Binding a strand of a DUF3343 protein with an antibody

How does an antibody grip a beta strand? It has to satisfy a polar backbone while accommodating the greasy and acidic side chains around it. That was the problem posed by our target, a DUF3343 domain-containing protein from Spirochaetota. All structures and binding outcomes here were computed, and none was measured.

The target sequence was: MNQFIATFHSQYGAVQFLKHARDYHIDCRLAPVPRILSSSCGTCAYYTYKDWNPGFVMKDLESIYKASDTSYELVFSNEDTL

The starting antibody Fv, numbered sequentially along each chain, was: VH: QVQLQESGPGLVKPSETLSLTCTVSGGSVSSAAYKWGWIRQPPGKGLEWIGSIDHRGNTNYNPSLKSRVTISVDTSKNQFSLKMNSMTAADTAVYYCARLQQLIFILSGGQWVYYFGYWGQGTLVTVSS VL: QSALTQPPSVSGAPGQRVAISCTGSSADSGAGRVVHWYQQLPRTAPKLLIYGNTIRPSGVPDRFSGSQSGTSASLVITGLQPEDEADYFCQSRDNSISARVFGTGTKVTVL

Co-folded model of the target and the binder:
């Protein structure tokens, strides 16, 4: 199991992501975005999953990082979202 | 799983231009998360980074090769390419394409670094008359 | 010349521990040098082995470990196996020329 951080374009996106994660019994919590990460919205979702999965992508999602104690690894970026 | 495959001629004459293409499957060259790069290895020797390109076409080249290297991306074919002018015998090598993956290292005030997560199988290019 | 120096070769018997150093030249380190490692089995492409100094990708056995201290990084193989016989390359960024730089390479021989 791995730790992930999802960032969003809006607080609404973060809340929707949390609701979807809970529907699939995925451990997920909302938190402030770490300062070193670039984000349009100050709220991110921390979640635990076995690996990166494109099924987590949604309209308001900005980026997904695989997190560890030493680093954040960018695994998805939706740079062209409005 | 992403896979990369090099294609192009195995033989190039001295002073001519090398042209190689990397075909990407299981992923997209348009992804904003990744960059796409070329590395070479002369037979029996070490690895040398040639350069990279991102999804918008921004390039970064090894300064020692910059004057004769062009890397490009073709999103419609899901490919990226290497062009290297003025080939000599010293340019004989196995050429690899690779996906560069981004890491934000948190310690020491934060660093934005890249590593080569996935590699093609390589193609030998011989420069000979 | 490459900015990252590795020993040309190291060897060990099955089950033993070997270590490969990766050292910057006279302009070594900076705080926060981040090193990645690649394994190249005979006649194959390089494969990612360790990234971010210490992180093992999925599928890499835990007998491979990386570390970084001050001016040097190290790859350690414990419980050496015959299939570990390969070339190993470190890689980092050289800020002085804004380039990605590979180490000189180390051949690991299993006796």
């Amino acid at each position: 199991m791995n730790q992930f951080i999802a960032t969003f374009h809006s607080q609404y996106g973060a809340v929707q992501f949390l609701k979807h994660a809970r529907d699939y019994h995925i451990d997920c919590r909302l938190a402030p975005v770490p300062r070193i990460l670039s984000s349009s919205c100050g709220t991110c979702a921390y979640y635990t999953y076995k690996d990166w999965n494109p099924g987590f992508v949604m309209k308001d999602l900005e980026s997904i990082y695989k997190a560890s104690d030493t680093s954040y690894e960018l695994v998805f970026s939706n740079e062209d979202t409005l | 799983q992403v896979q990369l495959q090099e294609s192009g001629p195995g033989l190039v004459k001295p002073s001519e231009t090398l042209s190689l293409t990397c075909t990407v499957s299981g992923g997209s060259v348009s992804s904003a998360a990744y960059k796409w790069g070329w590395i070479r290895q002369p037979p029996g020797k070490g690895l040398e980074w040639i350069g990279s390109i991102d999804h918008r076409g921004n390039t970064n080249y090894n300064p020692s090769l910059k004057s004769r290297v062009t890397i490009s991306v073709d999103t419609s074919k899901n490919q990226f390419s290497l062009k290297m002018n003025s080939m000599t015998a010293a340019d004989t090598a196995v050429y690899y394409c690779a996906r560069l993956q981004q890491l934000i290292f948190i310690l020491s005030g934060g660093q934005w670094v890249y590593y080569f997560g996935y590699w093609g199988q390589g193609t030998l290019v011989t420069v000979s008359s | 010349q490459s900015a990252l120096t590795q020993p040309p070769s190291v060897s060990g018997a099955p089950g033993q521990r070997v270590a490969i150093s990766c050292t910057g030249s006279s302009a070594d380190s900076g705080a926060g040098r981040v090193v990645h490692w690649y394994q190249q089995l005979p006649r194959t492409a390089p494969k990612l082995l360790i990234y971010g100094n210490t992180i093992r990708p999925s599928g890499v056995p835990d007998r491979f470990s990386g570390s970084q201290s001050g001016t040097s990084a190290s790859l350690v193989i414990t419980g050496l196996q015959p299939e570990d016989e390969a070339d190993y390359f470190c890689q980092s960024r050289d800020n002085s020329i804004s380039a990605r730089v590979f180490g000189t390479g180390t051949k690991v021989t299993v006796l």

At the outset, heavy-chain Q102, I104 and I106 in CDR-H3 formed backbone-to-backbone hydrogen bonds with target L74, Y72 and T70. Heavy-chain R56 made salt bridges to target E79 and D80.

For the first mutant, heavy-chain A33S and Y115N with light-chain Y51F, predicted binding strength shrank sharply. The alanine had rested against target L74 and F76, and both tyrosines had hydrogen-bonded to target E73. No reliable pose emerged, so the cause remained open, and the starting design stayed the running best.

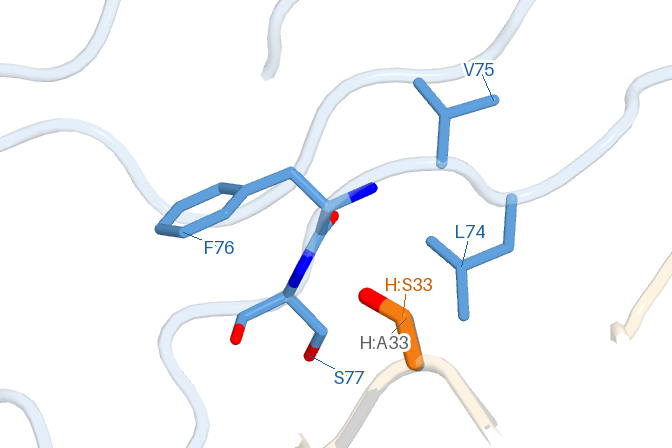
Heavy-chain A33S is overlaid on the earlier pose near target L74 and F76, with the old side chain gray, the new orange and the target blue. Here and below, any dashes link polar atoms that lie close in one sampled model; only those that persist from model to model count as bonds in the text.

The binder with heavy-chain F105I and Y115F was predicted to outbind the running best by far, and replaced it. The phenylalanine at 105 had packed against target T70, which isoleucine only grazed. Position 115 traded its hydrogen bond to target E73 for packing, while heavy-chain Q101 gained a bond to that glutamate. The tyrosine hydroxyl thus seemed dispensable, though neither mutation could be credited alone.

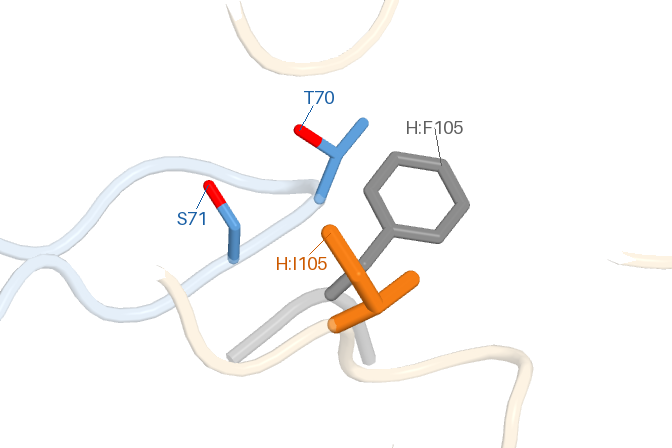
Heavy-chain F105I is shown beside target T70 and S71.

Owing to heavy-chain Q101N and I104L with light-chain P57A, the modelled complex strengthened, and all three were carried forward. The shorter asparagine retained the bond to target E73. Leucine kept the backbone pairing and packed against target I36 and Y72 instead of Y65, perhaps a better hydrophobic fit. Heavy-chain H55 gained a hydrogen bond to target E79, light-chain Y51 lost its bond to target E73, and light-chain position 57 made no lasting contact either way.

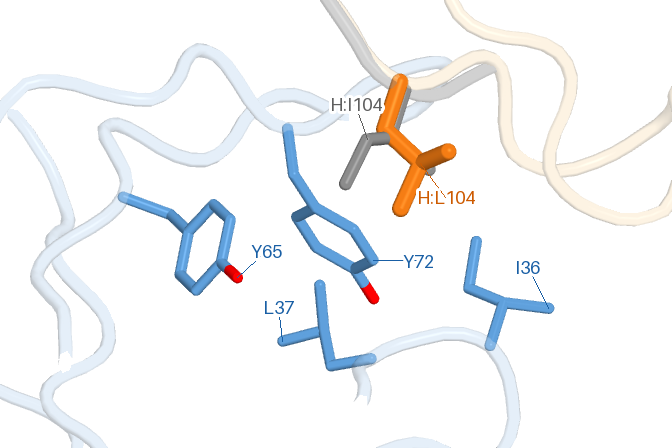
Heavy-chain I104L is shown among target I36, L37, Y65 and Y72.

For the heavy-chain Y34I, I105N and L107Q mutant, computed binding strength fell steeply. Glutamine settled against target T70, but position 34 lost its faint contact with target L74 and V75. Heavy-chain H55 and R56 both lost their bonds to target E79, which may have been the greater cost.

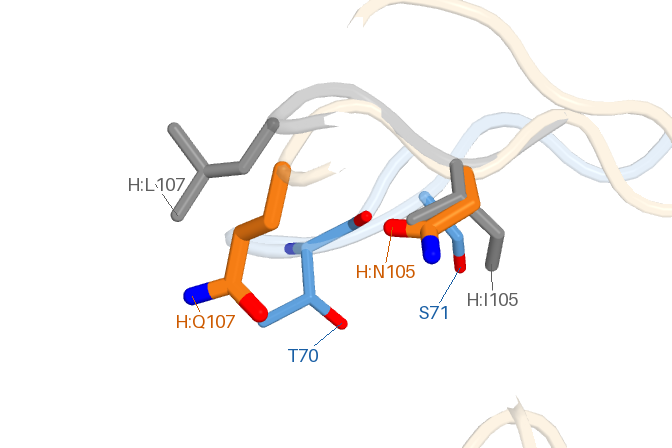
Heavy-chain I105N and L107Q appear beside target T70 and S71.

The binder with heavy-chain A33V and Q102R roughly matched the running best in predicted binding and was not kept. Valine added target S77 to alanine's contacts, and arginine preserved the backbone bond and packing with target L74. A bond through the backbone plausibly left some freedom of side chain.

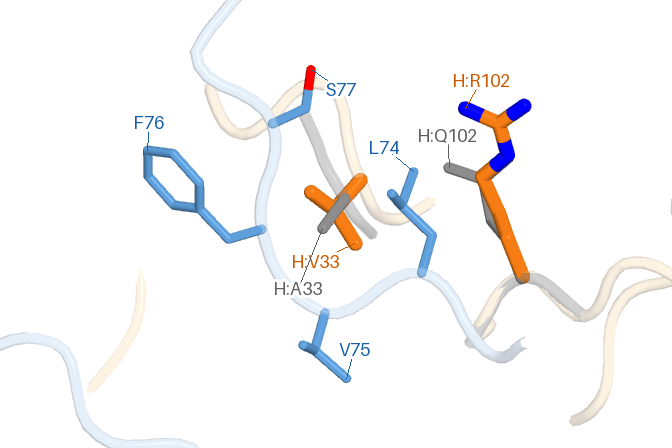
Heavy-chain A33V and Q102R appear along target L74 through S77.

Owing to heavy-chain N101L and I106L with light-chain Y51W, the predicted complex weakened greatly and had no trustworthy pose. Leucine's side chain could not have replaced asparagine's hydrogen bond to target E73, which offered one possible explanation.

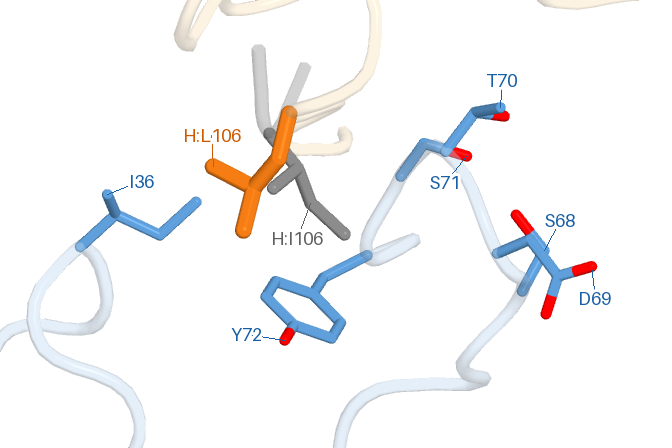
Heavy-chain I106L is overlaid on the earlier pose near target I36, T70 and Y72.

For heavy-chain I105T with light-chain T54S and I55Y, expected binding strength shrank. Where the isoleucines had made glancing contacts, threonine hydrogen-bonded to target S71 and tyrosine to the backbone of target S68. However, heavy-chain L104 and I106 stopped packing against target Y72. The new polar bonds apparently did not repay that loss.

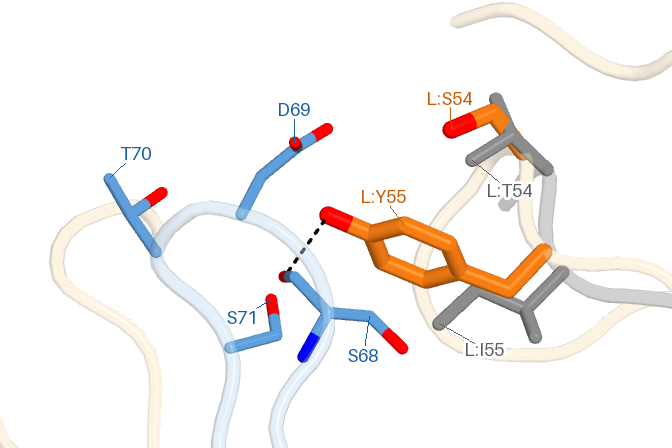
Light-chain I55Y and T54S are shown with target S68 through S71.

The binder with heavy-chain Y34L and F115H was predicted to fall far short of the running best. The old rings had only brushed target L74, V75 and E73, and their replacements made no stable contact. Heavy-chain L103 also slipped off target S71, but such small changes hardly explained so large a drop.

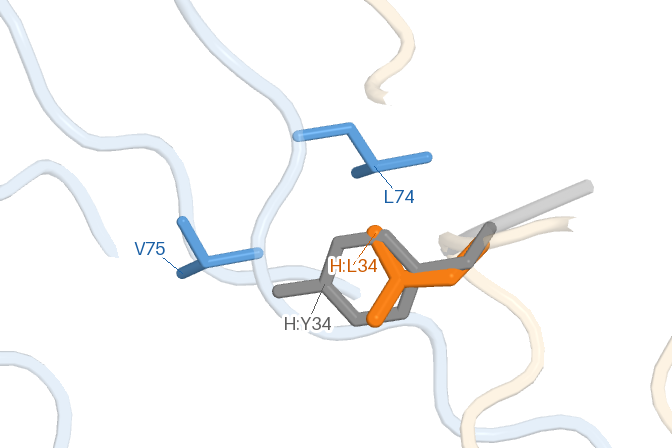
Heavy-chain Y34L is shown near target L74 and V75.

With heavy-chain Y34N, G109K and F115D, the modelled complex weakened severely, leaving no dependable pose. All three original residues had been at the fringe of the interface. Aspartate near target E73 might have been repelled, though that was only an inference.

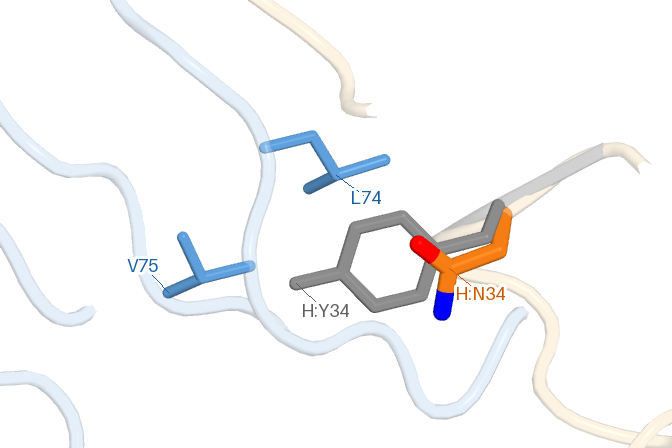
Heavy-chain Y34N is overlaid on the earlier pose near target L74 and V75.

For the heavy-chain A32G, L104I and I106L mutant, predicted binding strength declined. Glycine lacked the methyl group that alanine had offered target S77 and E79, and isoleucine at 104 lost its packing with target Y72. Leucine at 106 kept the existing contacts, so thinner packing at the other two sites was a plausible cause.

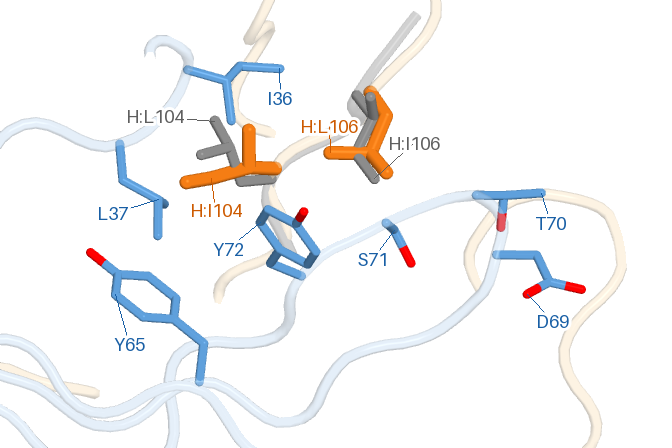
Heavy-chain I106L and L104I appear with target I36, Y65, T70 and Y72.

The binder with heavy-chain L104I and I106F plus light-chain Y51F greatly underperformed the running best in the prediction. Both heavy-chain positions kept their contacts, and the larger ring at 106 also reached target D69. Heavy-chain W112 came away from target L74, but the contacts gave no clear account of the size of the loss.

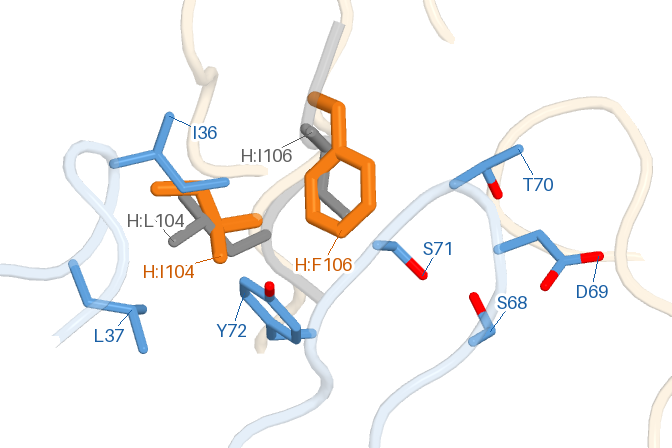
Heavy-chain I106F and L104I appear with target I36, D69, T70 and Y72.

Owing to heavy-chain I106N and F115V, the computed complex weakened. Isoleucine had lain against target I36, T70, S71 and Y72, whereas asparagine merely skimmed T70 and lost the backbone bond. A polar amide probably suited this partly greasy patch poorly, although the bonds to target E79 also disappeared and valine made no lasting contact.

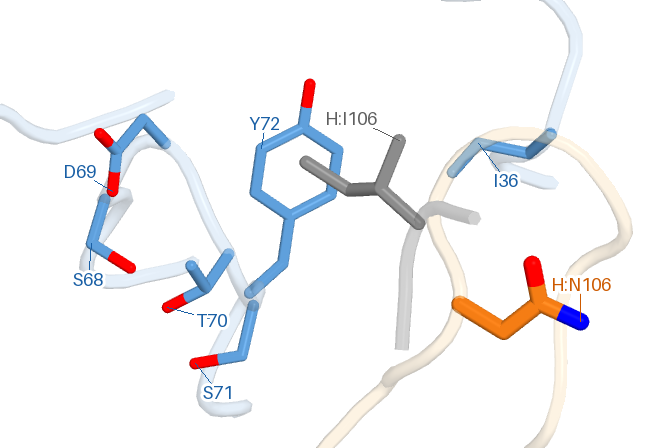
Heavy-chain I106N is shown with target I36, T70, S71 and Y72.

For the heavy-chain R56Q and L103M mutant, expected binding strength dropped. Neutral glutamine could not sustain arginine's salt bridge to target E79, a likely contributor. Methionine kept leucine's contacts with target S71 and E73, but neighbouring heavy-chain L104 lost its packing against target Y72.

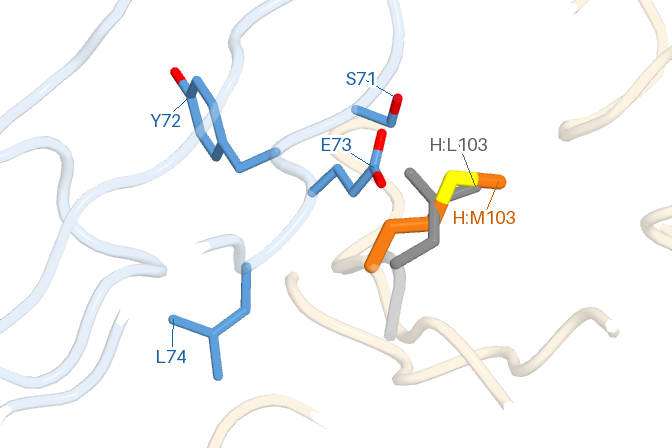
Heavy-chain L103M is shown along target S71 through L74.

The binder with heavy-chain A33Y and L103N was predicted to trail the running best by a wide margin, and could not be placed with confidence. Tyrosine may have been too bulky for alanine's seat on target L74, V75 and F76, while asparagine offered less nonpolar surface than leucine beside target S71 and E73.

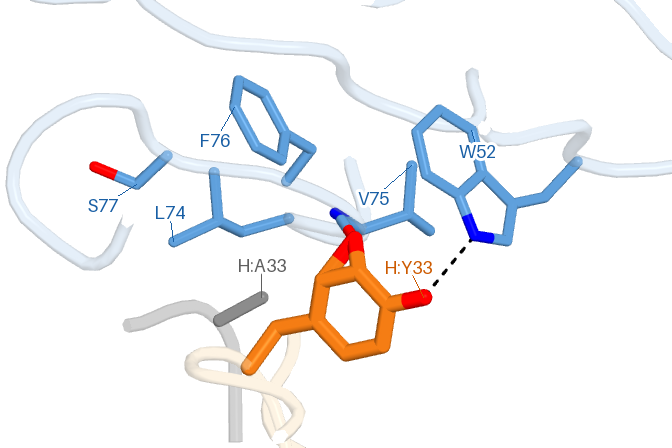
Heavy-chain A33Y is overlaid on the earlier pose near target W52 and L74 through S77.

Owing to heavy-chain R56H and I106E, the modelled complex weakened drastically. Histidine lost the salt bridge to target E79. Glutamate kept the backbone bond to target T70 but no longer packed against S71 or Y72, and holding a charge against target I36 was probably costly.

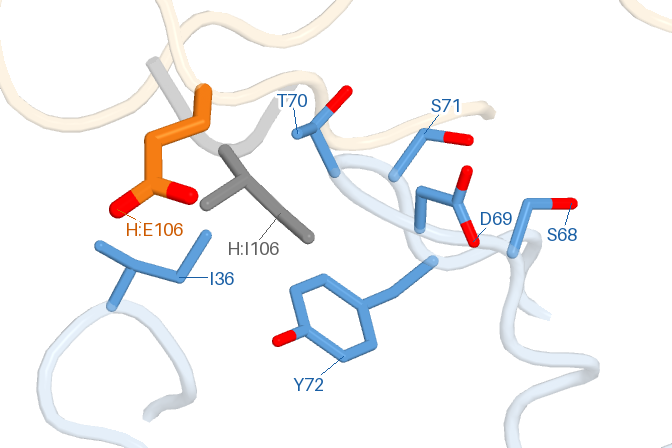
Heavy-chain I106E is shown with target I36, T70, S71 and Y72.

For heavy-chain L104Y with light-chain I55N, predicted binding strength shrank greatly. Both positions kept their former contacts, yet heavy-chain I106 lost its packing with target I36, as did heavy-chain W112 with target L74. The larger ring may have disturbed the rest of the loop.

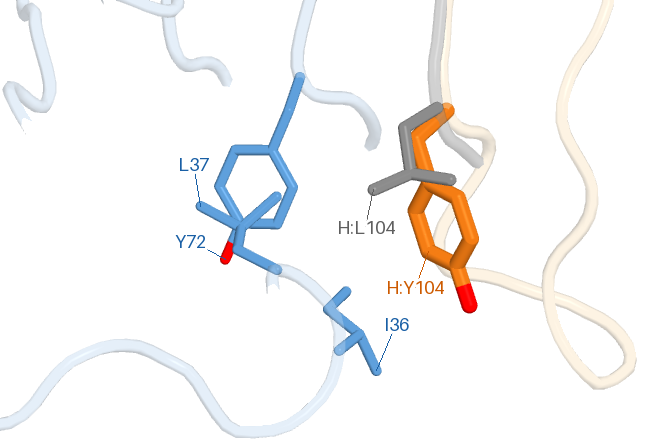
Heavy-chain L104Y appears beside target I36, L37 and Y72.

The binder with heavy-chain L103Y and L104G plus light-chain Y51L was computed to fall well below the running best, with no credible pose. Glycine removed the side chain that had met target I36 and Y72 and may have loosened the paired backbone, though its share of the large loss was not isolated.

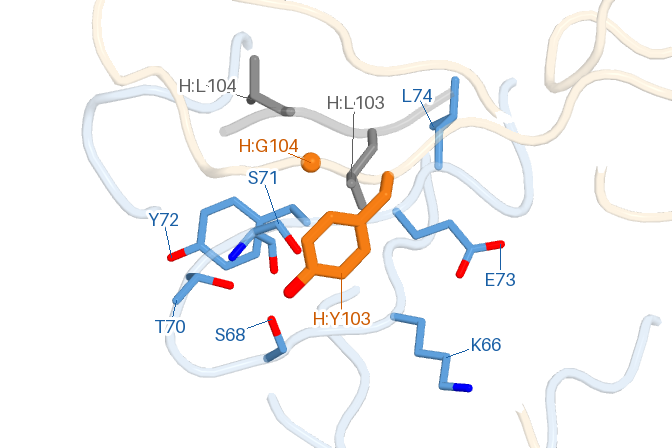
Heavy-chain L103Y and L104G are overlaid on the earlier pose along target T70 through L74.

The best design overall was the third mutant, carrying heavy-chain Q101N, I104L, F105I and Y115F with light-chain P57A. It was predicted to bind far better than the start, through a confidently modelled interface.

Its sequence was: VH: QVQLQESGPGLVKPSETLSLTCTVSGGSVSSAAYKWGWIRQPPGKGLEWIGSIDHRGNTNYNPSLKSRVTISVDTSKNQFSLKMNSMTAADTAVYYCARLNQLLIILSGGQWVYFFGYWGQGTLVTVSS VL: QSALTQPPSVSGAPGQRVAISCTGSSADSGAGRVVHWYQQLPRTAPKLLIYGNTIRASGVPDRFSGSQSGTSASLVITGLQPEDEADYFCQSRDNSISARVFGTGTKVTVL

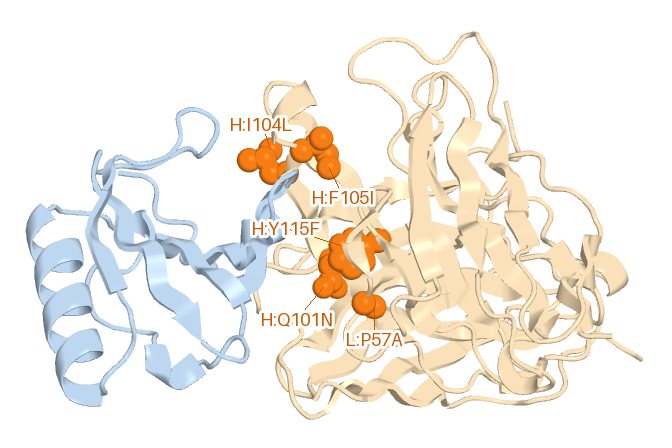
The whole final complex shows the target in pale blue and the binder in pale orange, with side chains changed from the start as orange spheres.

So what did this target want? The predictions favored backbone pairing of heavy-chain 102, 104 and 106 with target L74, Y72 and T70, supported by aliphatic side chains: leucine at 104 and isoleucine at 106 against target I36 and Y72, and leucine at 103 along the strand. They also favored partners for the acids, an amide at heavy-chain 101 for target E73 and heavy-chain H55 and R56 for target E79. Alanine or valine fitted at heavy-chain 33, and glutamine or arginine at 102.

Because mutations came in groups, the warnings were tentative. On the heavy chain, the predictions disfavored large rings at 33, 103, 104 and 106, polar residues at 105 and 106, and giving up Y34, R56 or the phenyl ring at 115. Nor did they reward extra hydrogen bonds that came with lost packing against target Y72.